The target was ThiS from Bacillales, a small sulfur-carrier protein of thiamine biosynthesis. The site lay across its β-strands, neighbouring loops and a short helix, and ran out along the glycine-rich C-terminal tail.

Target sequence: MNLIINGKTVTFGDEIETVEHLLQAQNLHERVVIVELNKNILQKEEHSDACLKDGDILEVVSFVGGG

The starting binder was an antibody Fv: VH: QVQLVQSGAEVKKPGSSVKVSCKASGGSLLEHLISWVRQAPGQGLEWMGWIIEKKRMKNYAQKFQGRVIITADESSNTAYMELNSLKSEDTAVYYCAKGPYYDDDDDDDEDDEPSIIWGQGTMVTVSS VL: DIVLTQTPLSLPVSLGDQASISCRSSQSFLDSDGDNALHWYLQKPGQSPKLLIYKVSNRASGVPDRFSGSGSGTDFTLKISRVEAEDLGVYFCSQLYDGPKETFGAGTKLELK

The predicted pose of the binder on its target:
């Protein structure tokens, strides 16, 4: 499965089915993030039910602490 | 250091609109999440929406959907919040606030302090 | 949506007192891993809110160690070990990660008796 994440193509195997799986694979599942899937802003509760398909476009934004 | 300076106080009639500006200095606001939050006199804080201009992302609170328009302008380093169809209950101090975000960063510094800066506030009074 | 309920809404104190402020969320938004974006702000009279405590228990830069935060699950507490005049104002809890939204408690006014 090929996804476009933050403007970059990233390839995943069949184990990635949902946004939550994607966040886990990217080590982001424990971070405060904003996810947009195909121009739709997702609530955190929607990550486990938001299914991914080949060619889906995601923007993922994390909060960064100050130094 | 980043500072946010907002436009001055406004007095408006019901049914009109207001557009509050939030100008950043000491850094670009385009790379940040800019929130708009209001506070009615003697009341708590109420989130209105946010913008991340670099990502072309916006989100509005359901209460304000259809009445609020949040924008940003790169050339002036300024964010705007426009609230339409004003009512007396819209009388409040309106704040912009800068929040941080990661832009595809793999760094695992989980305890980093967020860089959160608030503007000075803009009083909007709606009276008939 | 997460609702944050603060108690008390008004907390009269004498200088030098201990103060304790509670924030309760309507649902758990933290698993066992400690990624809880619950923050505390102080808003002094005539000023904008300022970050005081981030992620439950971490003091922001320049915040004195008489301020401490604690809690887990749905129950969070801000404590001031010895109140000073500069601590007077309204304290808000907030959370930043409930989807792409921010939510705030109603505030607790710390004021002199």
């Amino acid at each position: 499965m090929n996804l476009i994440i933050n403007g970059k193509t990233v390839t995943f195997g069949d184990e990635i089915e949902t946004v939550e799986h994607l966040l886990q694979a990217q080590n982001l599942h424990e971070r405060v993030v904003i996810v947009e899937l195909n121009k739709n802003i997702l609530q955190k509760e929607e990550h486990s039910d938001a299914c991914l398909k080949d060619g889906d476009i995601l923007e993922v934004v994390s909060f960064v602490g100050g130094g | 250091q980043v500072q946010l300076v907002q436009s001055g106080a406004e007095v408006k009639k019901p049914g009109s609109s207001v557009k509050v500006s939030c100008k950043a200095s000491g850094g670009s606001l385009l790379e940040h999440l800019i929130s708009w939050v209001r506070q009615a006199p003697g009341q708590g804080l109420e989130w209105m929406g946010w913008i991340i201009e670099k990502k072309r992302m916006k989100n509005y609170a359901q209460k304000f959907q259809g009445r609020v328009i949040i924008t940003a302008d790169e050339s002036s380093n300024t964010a705007y919040m426009e609230l339409n169809s004003l009512k007396s209950e819209d009388t409040a101090v309106y704040y912009c606030a800068k929040g941080p975000y990661y832009d595809d960063d793999d760094d695992d510094d989980e305890d980093d302090e967020p860089s959160i800066i608030w503007g000075q506030g803009t009083m909007v009074t709606v009276s008939s | 949506d997460i609702v944050l309920t603060q108690t008390p809404l008004s907390l009269p104190v004498s200088l030098g007192d201990q103060a304790s402020i509670s924030c309760r969320s309507s649902q758990s938004f933290l698993d066992s891993d400690g990624d809880n974006a619950l923050h505390w702000y102080l808003q002094k009279p005539g000023q904008s809110p300022k970050l005081l405590i981030y992620k439950v228990s971490n003091r922001a830069s320049g915040v004195p160690d008489r301020f401490s935060g604690s809690g887990s699950g749905t129950d969070f507490t801000l404590k001031i070990s010895r109140v000073e005049a500069e601590d007077l104002g309204v304290y808000f809890c907030s959370q930043l990660y409930d989807g792409p939204k921010e939510t705030f408690g109603a505030g607790t006014k710390l004021e002199l008796k």

Numbering is sequential along each chain. All structures and outcomes here were computed, and no statement about binding has been checked by experiment. Each step edited the best design so far, the incumbent, and was compared with it.

The first step, heavy-chain M57I with D107E, was expected to reduce affinity. M57, in CDR-H2, had lain against target I34, E36 and V61, while D107 in CDR-H3 had no lasting partner. The variant could not be placed reliably on the target. Branched isoleucine may have fitted less well than flexible methionine, though the edits were not separated.

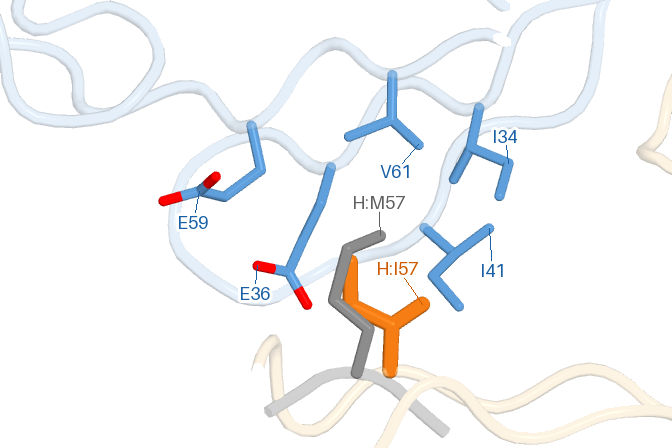
Heavy-chain M57I near target I34, E36 and V61, with the old side chain gray, the new one orange and target residues blue. The close-ups each come from a single predicted structure, whose polar contacts are dashed; a bond that most other predictions lack is treated as absent in the text.

Heavy-chain L33F with M57T was also expected to reduce affinity. L33, in CDR-H1, had rested on target F63, so the pair enlarged one hydrophobic contact residue and made another shorter and more polar. The binding position again became uncertain. Both steps had put a β-branched residue at position 57, which hinted at a preference for methionine without establishing it.

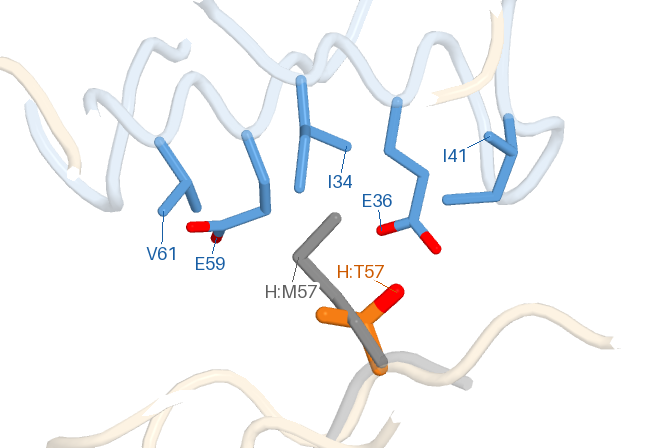
Heavy-chain M57T, laid onto the earlier design's pose, near target I34, E36 and V61.

With heavy-chain Y102P, affinity was expected to fall. This CDR-H3 tyrosine had formed a backbone-to-backbone hydrogen bond with target S62 and leaned on S62 and V64. No dependable pose emerged, plausibly because proline removed the aromatic ring and the backbone NH while constraining the loop. The starting design remained the incumbent.

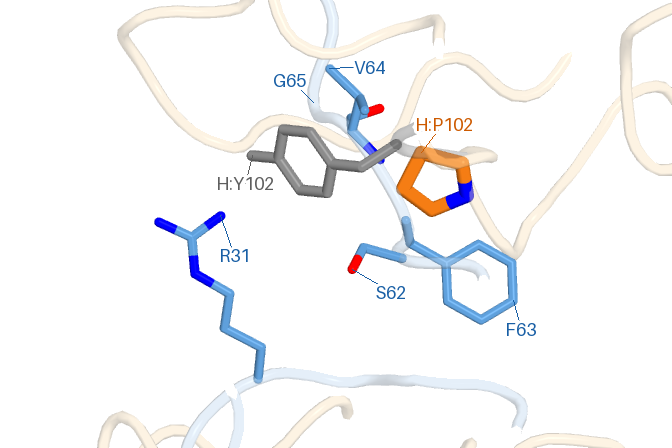
Heavy-chain Y102P, laid onto the earlier design's pose, near target S62 and V64.

Heavy-chain D108Y was expected to enhance affinity greatly and was carried forward. The aspartate, in an acidic stretch of CDR-H3, had made no consistent contact, whereas tyrosine settled against target R31 and S62. Heavy-chain D105 gained a salt bridge to R31, and light-chain D98 no longer sat near the like charge of target E45. The ring probably helped by supplying a broad surface for the arginine to lie against.

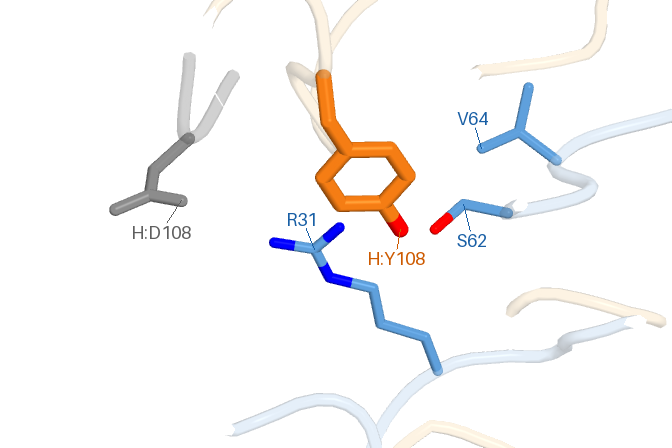
Heavy-chain D108Y near target R31, S62 and V64, with the old binder laid onto the new pose.

A large reduction in affinity was expected from light-chain G99L with P100L, both in CDR-L3. L99 reached target V32, and L100 added I34 to the proline's contacts with I41 and Q43. Elsewhere, however, heavy-chain D105 lost its salt bridge and Y108 left target S62. The added bulk, or the loss of proline's rigidity, may have shifted the binder at the expense of CDR-H3.

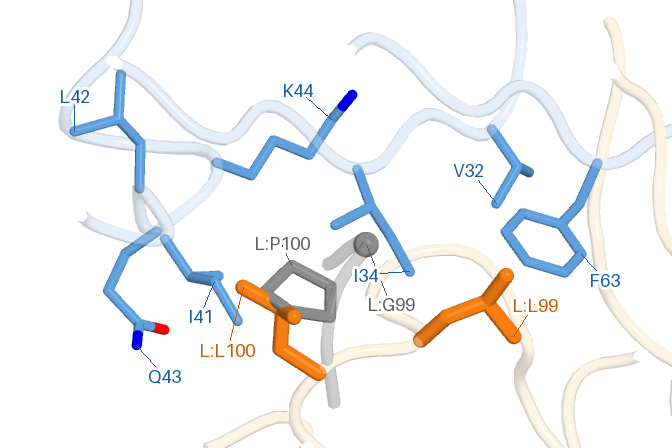
Light-chain G99L and P100L near target V32, I34, I41 and Q43.

Heavy-chain G99R with D112E, both in CDR-H3, was expected to enhance affinity and became the incumbent. The glycine had only grazed target G65, but arginine lay against F63 and G67 and hydrogen-bonded to the G67 backbone. E112 reached target V64, where aspartate had had no stable partner. Some other tail contacts were lost, but the longer side chains apparently compensated, with neither edit tested alone.

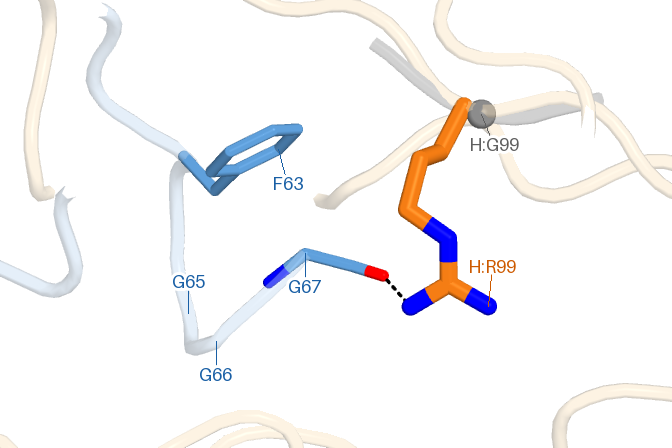
Heavy-chain G99R near target F63, G65, G66 and G67.

Heavy-chain Y101F with Y102T was expected to reduce affinity sharply. F101 kept the tyrosine's contacts with target V61 and F63. T102 preserved the backbone hydrogen bond to target S62 but touched S62 in place of V64. That bond was therefore not enough, and losing the ring over V64 was a plausible cost, although the paired edits left the cause open.

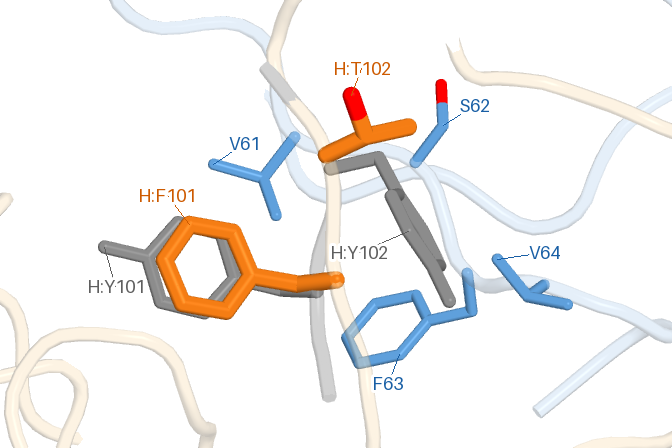
Heavy-chain Y101F and Y102T near target V61, S62, F63 and V64.

For heavy-chain K55L, the expected loss of affinity was large. This CDR-H2 lysine had made a salt bridge with target E59, hydrogen-bonded to N6 and lain along V61. Leucine only brushed E59 and V61. The position seemed to need both the reach and the positive charge of lysine.

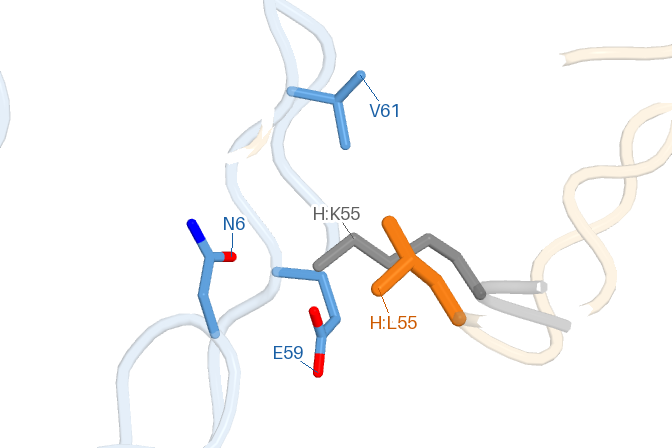
Heavy-chain K55L near target N6, E59 and V61.

Heavy-chain D103Y with Y108N was expected to reduce affinity substantially. Y103 kept a backbone hydrogen bond to target N6 and added a hydrogen bond to E59, but heavy-chain K55 lost its salt bridge to that same glutamate. N108 hydrogen-bonded to target R31 while giving up the ring's contacts with S62 and V64. The new hydrogen bonds thus appeared to be poor payment for a salt bridge and an aromatic surface.

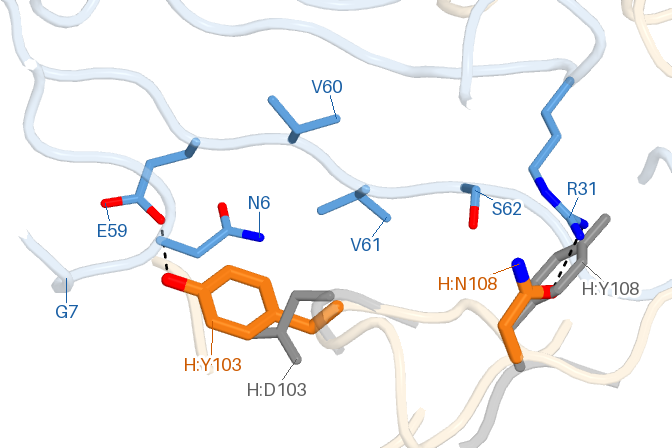
Heavy-chain D103Y and Y108N near target N6, R31, E59 and S62.

Affinity was expected to drop with heavy-chain W50V. The CDR-H2 tryptophan had covered target I34 and I41, and valine made no sustained contact. It was presumably too short to reach this hydrophobic patch.

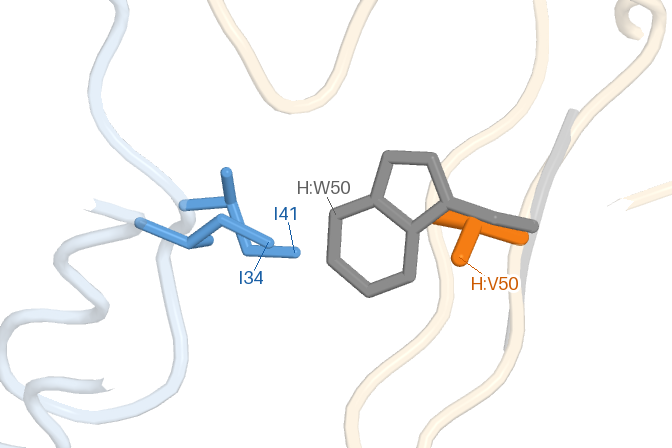
Heavy-chain W50V near target I34 and I41.

Light-chain A37L, in CDR-L1, was expected to reduce affinity markedly. Alanine had sat at the fringe of target V32 and G66, and leucine made fuller contact with V32, with no losses seen elsewhere. The contacts did not explain the result, though crowding near the tail was possible.

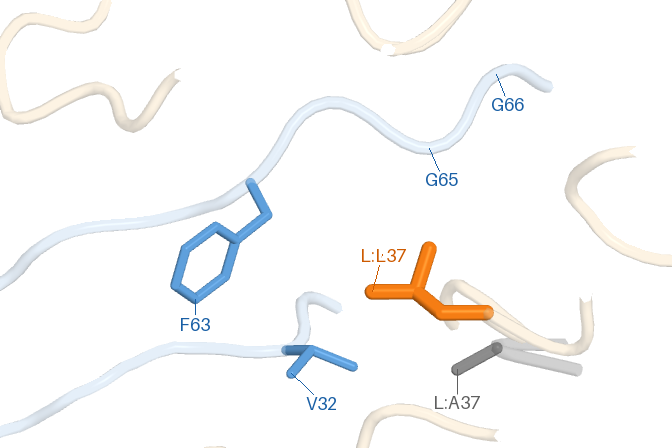
Light-chain A37L near target V32, F63, G65 and G66.

Heavy-chain P100K with light-chain G99L was expected to enhance affinity, and both edits were kept. K100 stayed as marginal to the interface as the CDR-H3 proline had been. L99, by contrast, nestled among target V32, V33, I34 and F63, and light-chain H39 gained a hydrogen bond to the target G66 backbone. Heavy-chain K55 lost its bond to target N6. Filling the hydrophobic patch was the likelier source of the gain, though a loop effect from K100 could not be excluded. Unlike in the earlier G99L variant, light-chain P100 was intact.

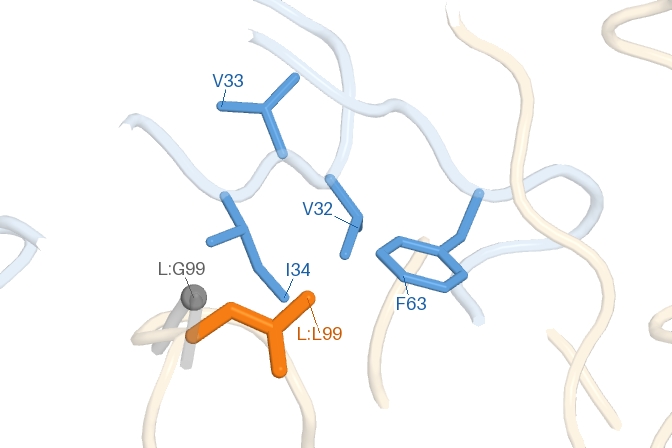
Light-chain G99L near target V32, V33, I34 and F63.

Lower affinity was expected from heavy-chain N59R in CDR-H2. Asparagine had only skirted target I41 and Q43, while arginine hydrogen-bonded to the I41 backbone. However, heavy-chain E112 lost its backbone hydrogen bond with target G65, so the local gain may have cost some grip on the tail.

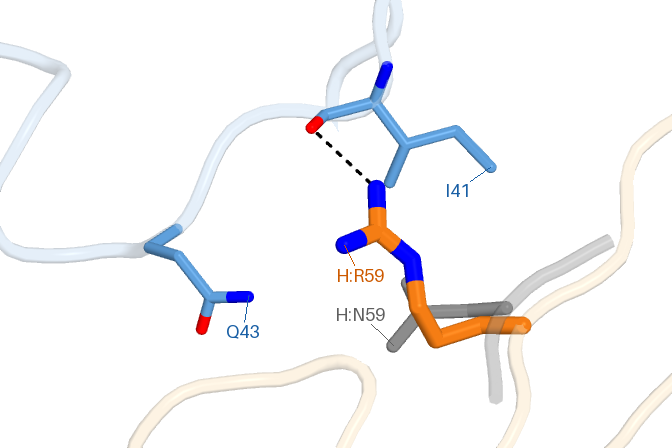
Heavy-chain N59R near target I41 and Q43.

Heavy-chain L33E with light-chain P100I was expected to reduce affinity steeply. E33 still touched target F63, placing a charge against a nonpolar ring. I100 contacted target I34 and F63 instead of I41 and Q43, and the hydrogen bonds to target G65 and G66 disappeared. Either edit could have been responsible, but both variants lacking light-chain P100 had fared much worse, suggesting that the proline helped shape CDR-L3.

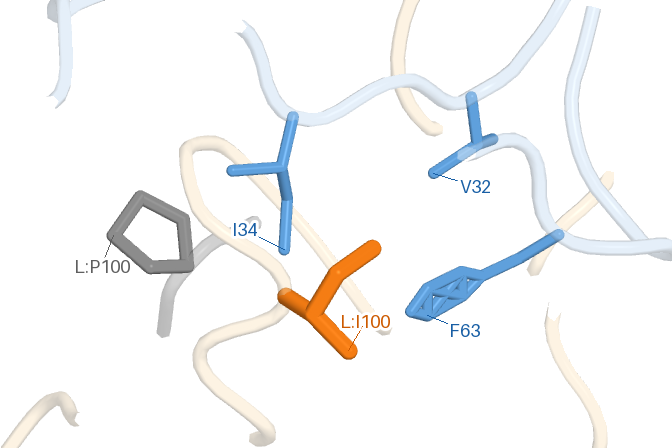
Light-chain P100I near target V32, I34 and F63, with the old binder laid onto the new pose.

Heavy-chain Y101F alone was expected to leave affinity essentially unchanged, and the incumbent stood. Phenylalanine met target V61 and F63 just as tyrosine had, so the hydroxyl seemed dispensable. This pointed to Y102T as the likelier cause of the earlier loss, albeit in a different background.

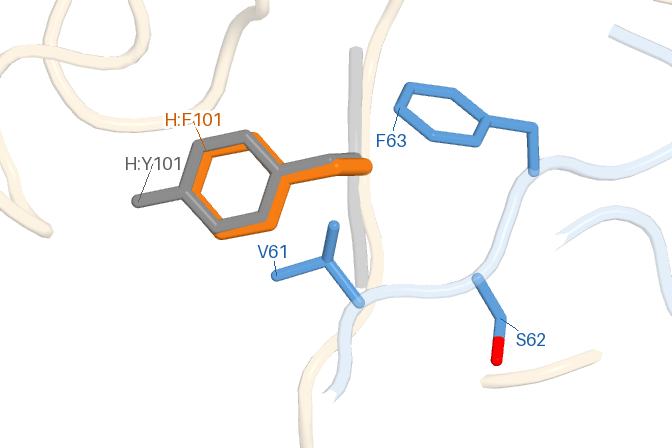
Heavy-chain Y101F near target V61, S62 and F63.

The best design carried heavy-chain G99R, P100K, D108Y and D112E with light-chain G99L. Its interface was modelled with confidence, and it was expected to bind far more tightly than the start.

Its sequence was: VH: QVQLVQSGAEVKKPGSSVKVSCKASGGSLLEHLISWVRQAPGQGLEWMGWIIEKKRMKNYAQKFQGRVIITADESSNTAYMELNSLKSEDTAVYYCAKRKYYDDDDDYDEDEEPSIIWGQGTMVTVSS VL: DIVLTQTPLSLPVSLGDQASISCRSSQSFLDSDGDNALHWYLQKPGQSPKLLIYKVSNRASGVPDRFSGSGSGTDFTLKISRVEAEDLGVYFCSQLYDLPKETFGAGTKLELK

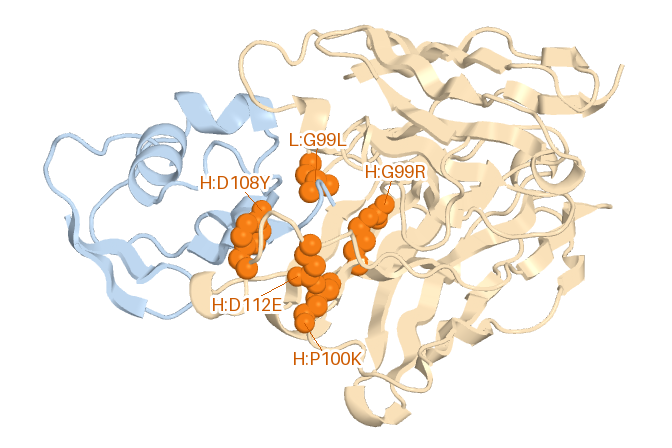
The whole final complex, with the target pale blue, the binder pale orange and the side chains that differ from the start as orange spheres.

For this target, the predictions favored hydrophobic cover over V32, I34, I41, V61 and F63. That came from heavy-chain L33, W50, M57 and either tyrosine or phenylalanine at 101, together with light-chain L99 beside an intact P100. Around target R31, S62 and V64, they favored tyrosines at heavy-chain 102 and 108. Complementary charges completed the interface, with heavy-chain K55 facing target E59, heavy-chain D105 facing R31 and light-chain K101 facing E45. The tail was held through its backbone by heavy-chain E112 and light-chain H39, with the long heavy-chain R99 resting on target F63.

The predictions disfavored shrinking the contacting aromatics, removing the charge at heavy-chain 55 and enlarging light-chain A37. On weaker evidence from paired edits, they also disfavored replacing heavy-chain L33, heavy-chain M57 or light-chain P100. A new contact was generally a poor trade when it came with the loss of a salt bridge.